The target was a DUF4260 family protein from Streptomyces.

Target sequence: MRRRTAWTYRTPWGRTLSATAGLAALYAGVRLGGPRDRLLWTCAVLPDVALLYGAASAPTFDPLPRYAVRPYNVLHSPGVPLVLLGAARAVRSRRPAVAACGWLAHIAVDRAWGYGPRAADGSRL

Starting nanobody (VHH), numbered sequentially along the chain: QVQLVESGGGLVQPGGSLRLSCVASGFTFGVIAENWFRQAPGKEREFVAGVNRFGDRTYYADSVKGRFTVSRDDAKNTVYLQMNSLKPEDTGVYYCKREYLPFYLTLWGQGTQVTVSS

Backbone model:
Amino acid sequence: MRRRTAWTYRTPWGRTLSATAGLAALYAGVRLGGPRDRLLWTCAVLPDVALLYGAASAPTFDPLPRYAVRPYNVLHSPGVPLVLLGAARAVRSRRPAVAACGWLAHIAVDRAWGYGPRAADGSRL
Amino acid sequence: QVQLVESGGGLVQPGGSLRLSCVASGFTFGVIAENWFRQAPGKEREFVAGVNRFGDRTYYADSVKGRFTVSRDDAKNTVYLQMNSLKPEDTGVYYCKREYLPFYLTLWGQGTQVTVSS
């Protein structure tokens, strides 16, 4: 399966841009909430830590067990964190923006390391 | 720099035994799983055995249950695979793998050859 955004984790230039985006998101999150903000760092690690909870009986996360593939792909897609950014602007509150920065940083850093969505059988794409 | 180095492979007759070692250099912070995989020529890499730090559990592929034992020596930062009652079907390159959180990462060794032949 090929995705329109595969270049962000499969090409050297795409991975470099993903790394830059991840650092920028983290910097923005630190500027908004401070370097010790619990929400920021929770959202930065939650996508992979939540996976651990959902796949606790599995011997490995690569390949993922089939039941974990959809949750993994949802948590590693930018859609929800982008909605949080929009919501923060709409309600004039920093908290959703801090969460979104952490979450987006996680996704971008994963892509910088060459990690993208998982196939239905749990393998890397 | 973290590296995984396998050793202990070799040529053995059917029914024989081998003990593989995987020595890790570097940090152990965040390790959540240590696994053995194997790959026969022309085939895809397959899971053999593993130990999960979050449940203190061991796992085995059906094809090796009762014959292989995975164990760990934390003081030496080493994972072992004891392989007994070896069969020609166990032939392949054996790799160790580590998995880390809170940012999920995988690290692979370079592999050690196991050949089971008369």

Every structure and binding effect described here was computed, not measured.

F103H was predicted to weaken binding to the target greatly. In the starting design, Phe103 in the binder's CDR3 rested against the target's His106. With the smaller, more polar histidine, the binder could not be placed reliably, so there were no new contacts to compare. The position may have needed a nonpolar side chain. The starting design remained the baseline.

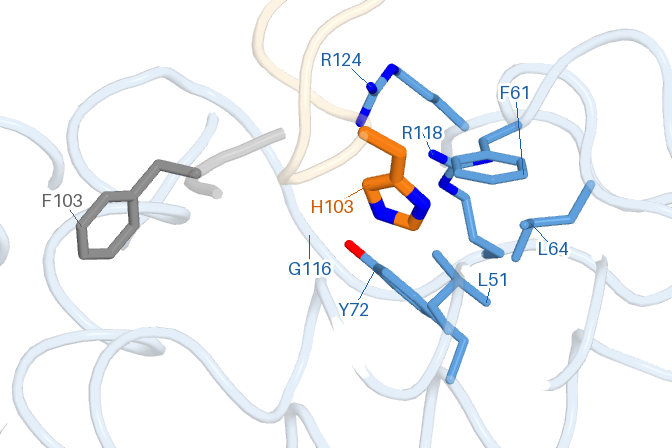
F103H is laid onto the earlier design's pose, with the old side chain in gray, the new one in orange, and target residues including Leu51, Phe61 and Tyr72 in blue. Each close-up shows one of several predicted models, with close polar atoms joined by dashes; the text counts only contacts that most of the models share.

With A33F+F54L+F103P, the binder's modelled hold on the target tightened, and this design became the baseline. In CDR1, Ala33 had only grazed the target's Pro59, whereas Phe33 lay against target residues Ala55, Ala58, Pro59, Thr60 and Phe61. In CDR2, Leu54 kept its predecessor's contact with the target's Leu52 and also reached Ala55. In CDR3, Pro103 traded the target's His106 for Leu51 and Tyr115, and its backbone formed a hydrogen bond to that tyrosine.

The pose shifted as well. Binder Asn35 gained a hydrogen bond to the target backbone at Pro59, and binder Asn52 did likewise at Ala55 and Ala58. Binder Lys97 lost its hydrogen bonds to the target's Thr60 and Asp62, and binder Pro102 left the target's Val45. A broad ring filling space along the target loop was a plausible source of the gain, but the mutations came together and none could be credited alone.

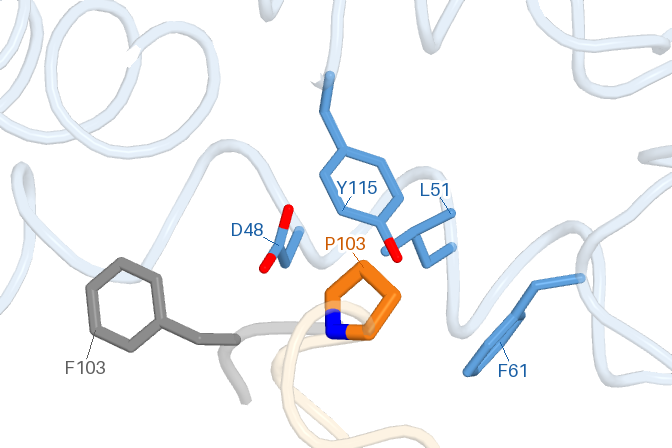
F103P is shown near target Asp48, Leu51, Phe61 and Tyr115, with the old binder laid onto the new pose.

Our model suggested that F33V+E99D+Y104P severely hindered recognition of the target, leaving no trustworthy pose. In the baseline, Phe33 covered the target loop, while CDR3's Glu99 hydrogen bonded to that loop's Thr60 and to its backbone at Phe61. Binder Tyr104 leaned on the target's Trp113 and Tyr115. Valine offered less surface, aspartate had less reach, and proline replaced an aromatic ring while constraining the backbone. Any of these could have contributed, and none was kept.

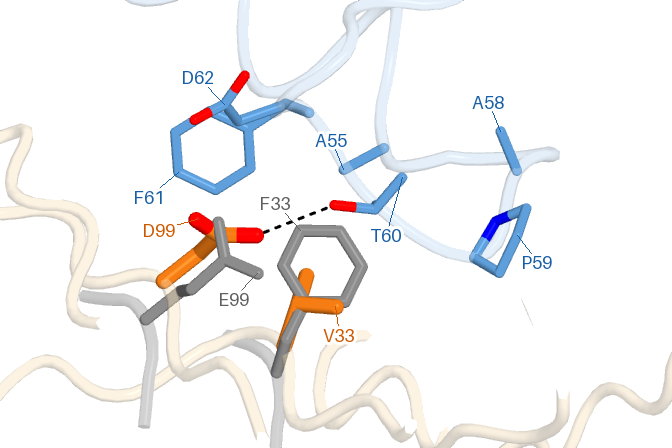
F33V and E99D are shown along the target stretch from Ala55 to Asp62.

Here F33L+E99W+L101F sharply lowered predicted binding, and the baseline stood. Besides changing the binder's Phe33 and Glu99, this design replaced CDR3's Leu101, which had sat against the target helix at Asp48, Leu51 and Leu52. No dependable complex emerged. Tryptophan could not accept hydrogen bonds as glutamate had, and the larger rings may have crowded CDR3, but these effects could not be separated from the loss of Phe33.

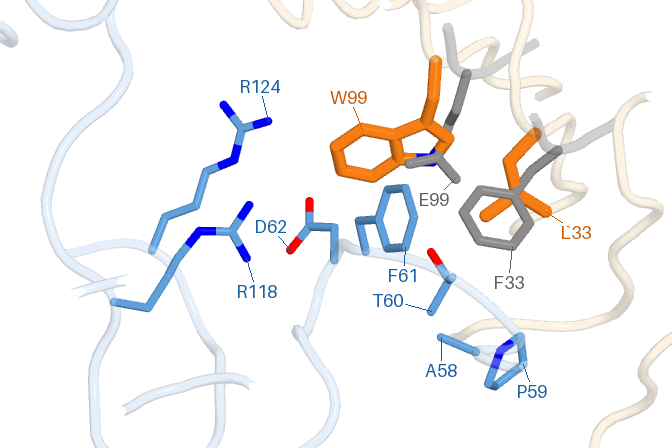
F33L and E99W appear with target residues including Pro59, Thr60, Phe61 and Asp62.

Our calculations indicated that N52G+L54W+K97R disfavored complex formation with the target. In CDR2, Gly52 made no lasting contact where Asn52 had hydrogen bonded to the target backbone. Trp54 still touched the target's Leu52 and Ala55 and added a hydrogen bond to the Leu52 backbone, while CDR3's Arg97, like the lysine before it, hardly reached the target. Elsewhere, binder Arg57 gained a hydrogen bond to the target backbone at Ala56, and binder Pro103 met the target's Phe61. Losing the asparagine's hydrogen bonds may have outweighed these additions. The design was set aside.

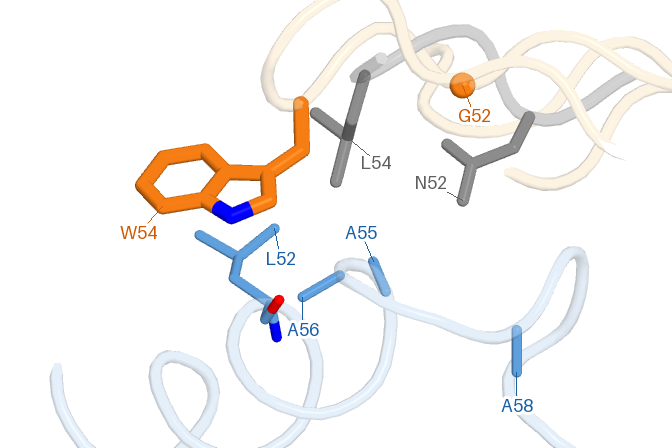
L54W and N52G are shown beside target Leu52, Ala55, Ala56 and Ala58.

F33L alone was predicted to weaken binding drastically and was not kept. The binder's contacts from Phe33 along the target loop gave way to a complex with no settled arrangement. Since leucine is also hydrophobic, the site seemed to depend on the size or flat shape of the ring. This mutation could by itself have accounted for the result of F33L+E99W+L101F, which therefore said little about its companions.

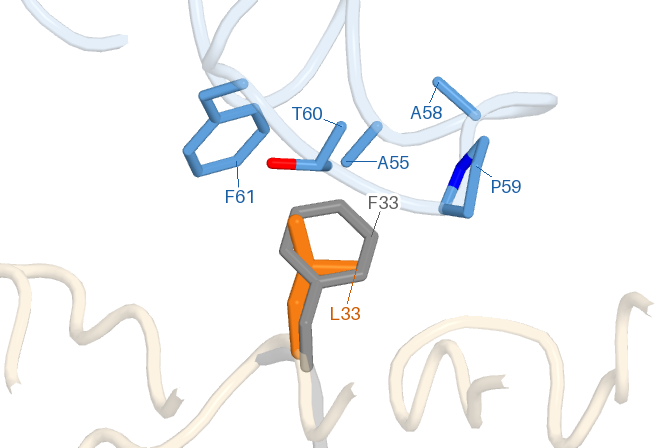
F33L is shown with target Ala55, Ala58, Pro59, Thr60 and Phe61.

With G55V, the computed hold on the target tightened. Gly55 in the binder's CDR2 had made no consistent contact, whereas Val55 settled against Ala56 at the end of the target helix. A small branched side chain probably helped by covering this nonpolar patch without disturbing the neighboring contacts. The mutation joined the baseline.

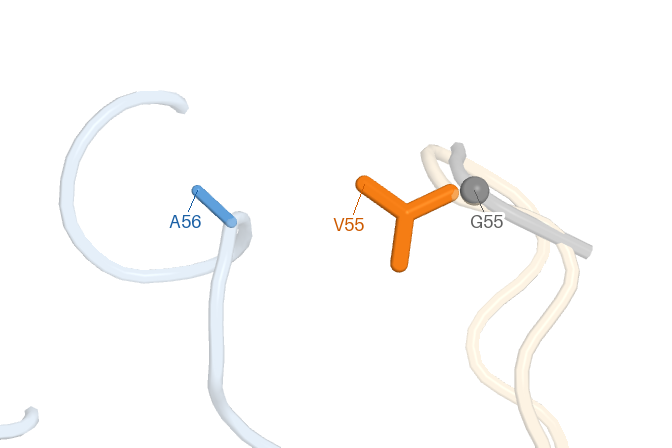
G55V is shown next to target Ala56.

Our model suggested that P102K had little effect on recognition of the target. CDR3's Pro102 had only brushed the target's Asp48, while Lys102 formed salt bridges with Asp48 and Asp110. Its neighbor Pro103, however, lost its contact with the target's Leu51 and its backbone hydrogen bond to Tyr115. Those losses, along with the cost of stripping water from charged groups, may have cancelled the benefit of pairing the charges. The baseline was unchanged.

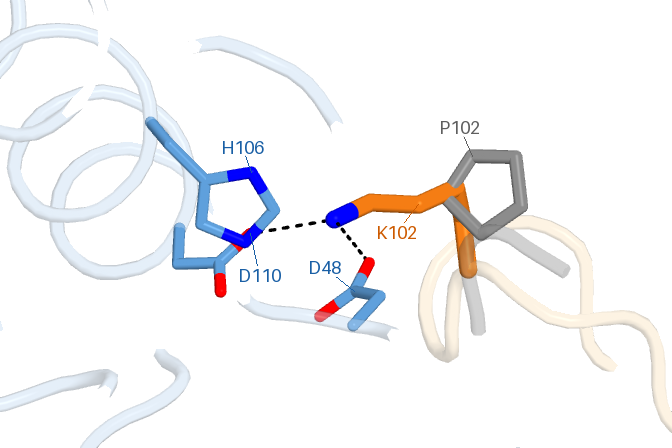
P102K appears among target Asp48, His106 and Asp110.

Here V55L+Y59N+E99N lowered predicted binding by a wide margin and was dropped. Binder Leu55 still met the target's Ala56. In CDR2, Tyr59 had stretched across the target's Ser57, Ala58 and Pro59, but Asn59 merely skimmed that proline. Binder Asn99 stayed against the target's Phe61, yet lost glutamate's hydrogen bonds and its packing against Thr60. A weaker grip on the same loop from both CDR2 and CDR3 was the likely explanation, though the shares were unknown.

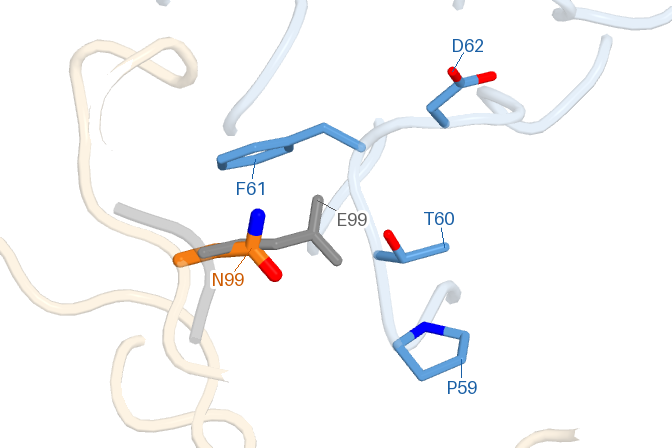
E99N is shown with target Pro59, Thr60, Phe61 and Asp62.

Our calculations indicated that Y59G+P102S+Y104M disfavored complex formation. Binder Gly59 retained only a faint contact with the target's Pro59, and Ser102 gave up proline's light touch on the target's Asp48. Binder Tyr104 had covered the target's Val109, Trp113 and Tyr115, of which Met104 kept only Trp113. The binder's Leu54 and Pro103 also left the target's Leu52 and Leu51, respectively. In return, binder Asn35 and Phe47 engaged the target's Thr60, and binder Lys97 formed a salt bridge with Asp62. These gains apparently fell short of replacing the lost packing, and the baseline stayed.

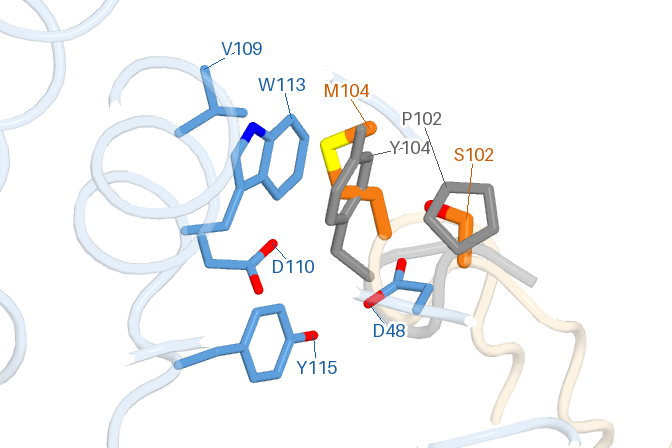
Y104M and P102S are shown with target Asp48, Val109, Asp110, Trp113 and Tyr115.

Y100F left predicted binding essentially unchanged. Either ring at this CDR3 position made only glancing contact with the target's Phe61, so the tyrosine hydroxyl probably contributed little. Binder Tyr59 lost its contact with the target's Ser57 at no evident cost. This design did not replace the baseline.

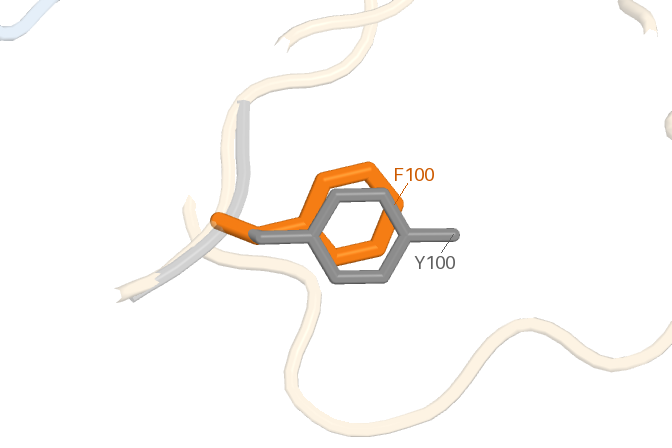
Y100F is shown with no target residue close enough to be drawn.

With F33R+N35R+Y59P, the modelled hold on the target loosened greatly, and no credible pose was found. The binder's Phe33 and Tyr59 had both lain against the target loop, and Asn35 had hydrogen bonded to its backbone at Pro59. Long, charged arginines in CDR1 probably suited this close packing poorly, and proline may have distorted the binder's strand as well as removing the tyrosine ring. The mutations were discarded.

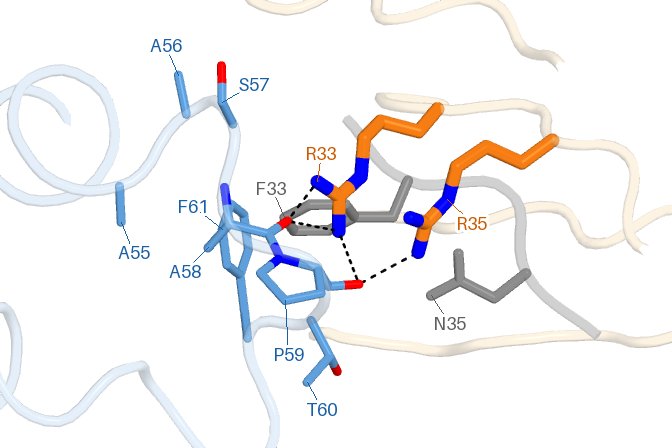
F33R and N35R are shown along target residues Ala55 through Phe61.

Our model suggested that N35I+Y100F+P102K enhanced recognition of the target, and all three entered the baseline. In CDR1, Ile35 exchanged asparagine's hydrogen bond to the target backbone for packing against Thr60. Binder Phe100 still scarcely met the target's Phe61, and Lys102 again paired with the target's Asp48 and Asp110. As before, binder Pro103 lost its Leu51 contact and its hydrogen bond to Tyr115, and this time binder Leu54 also left the target's Leu52. Y100F and P102K had each been neutral on the same baseline, which pointed to N35I, perhaps through burial of the threonine's methyl group. It was never tried alone, however, so a joint effect remained possible.

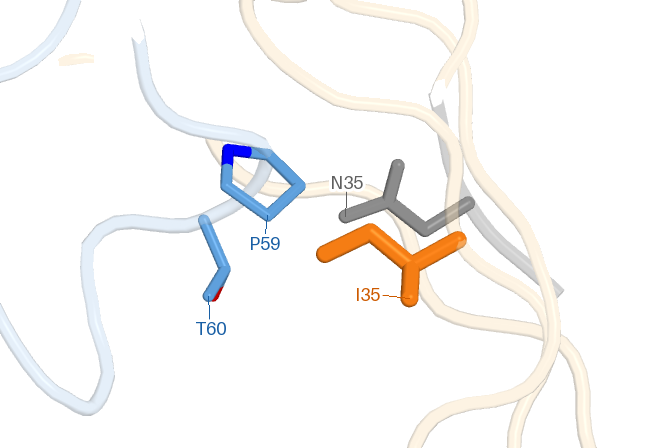
N35I is shown beside target Pro59 and Thr60.

Here F33L+L101V+Y104R steeply lowered computed binding, and the binder's position became uncertain. Valine shortened the CDR3 side chain that had reached the target's Asp48, Leu51 and Leu52, and arginine put a charge where Tyr104 had met the target's Trp113 and Tyr115. Because F33L alone had been so damaging on an earlier baseline, neither CDR3 mutation could be judged from this result. The baseline was retained.

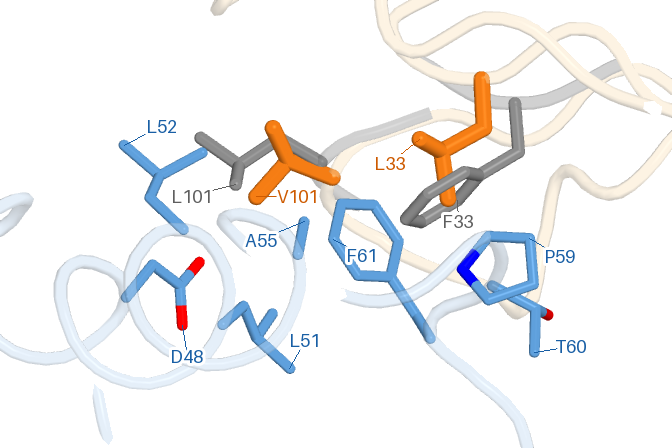
F33L and L101V appear with target residues including Asp48, Leu51, Leu52 and Phe61.

Our calculations indicated that F33R strongly disfavored complex formation, and it was not carried forward. Binder Phe33 had spanned the target's Ala55 and Ala58 through Phe61, while Arg33 yielded no reliable placement. Arginine is large but flexible and charged, so bulk alone did not seem sufficient. Together with the leucine result, this suggested a preference for a flat, nonpolar ring.

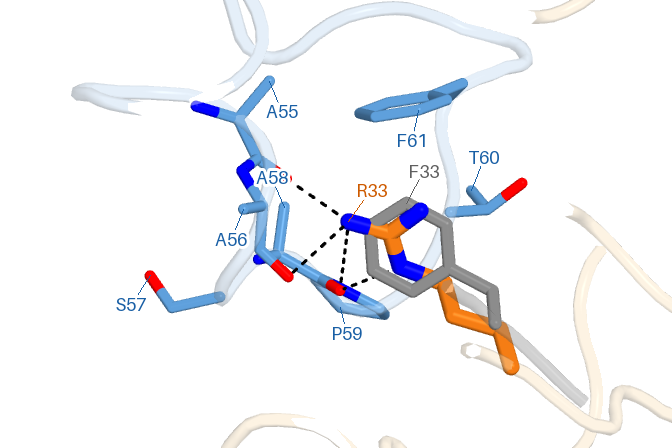
F33R is shown with target residues Ala55 through Phe61.

The best design overall was A33F+N35I+F54L+G55V+Y100F+P102K+F103P. It was predicted to bind far better than the starting nanobody, and its interface was modelled with confidence.

Final sequence: QVQLVESGGGLVQPGGSLRLSCVASGFTFGVIFEIWFRQAPGKEREFVAGVNRLVDRTYYADSVKGRFTVSRDDAKNTVYLQMNSLKPEDTGVYYCKREFLKPYLTLWGQGTQVTVSS

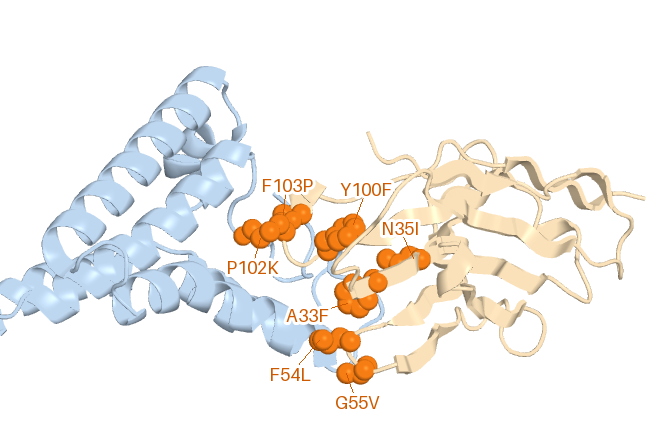
The whole final complex is shown with the target in pale blue, the binder in pale orange, and side chains that differ from the start as orange spheres.

The predictions favored a binder that enclosed the target's Ser57 to Phe61 loop and the helix end before it. The clearest preference was for phenylalanine at binder position 33. Around it, nonpolar or aromatic binder side chains supplied packing: Ile32 on target Phe61, Ile35 on target Thr60, framework Phe47 on target Pro59, Val55 on target Ala56, and Tyr59 along the loop. The binder's Asn52 and Glu99 provided polar groups with the reach to hydrogen bond to the target backbone and, for Glu99, to Thr60. Further along CDR3, the favored design held hydrophobic Leu101 against the target's Leu51 and Leu52, Pro103 against its Tyr115, and aromatic Tyr104 against its Trp113 and Tyr115. Binder Lys102 matched the target's Asp48 and Asp110 in charge, though it brought no predicted gain alone.

The predictions argued most directly against leucine or arginine at binder position 33 and, in the starting design, histidine at 103. Less directly, because the mutations came in groups, they argued against replacing the binder's Asn52, Tyr59, Glu99 or Tyr104, even when new contacts appeared elsewhere.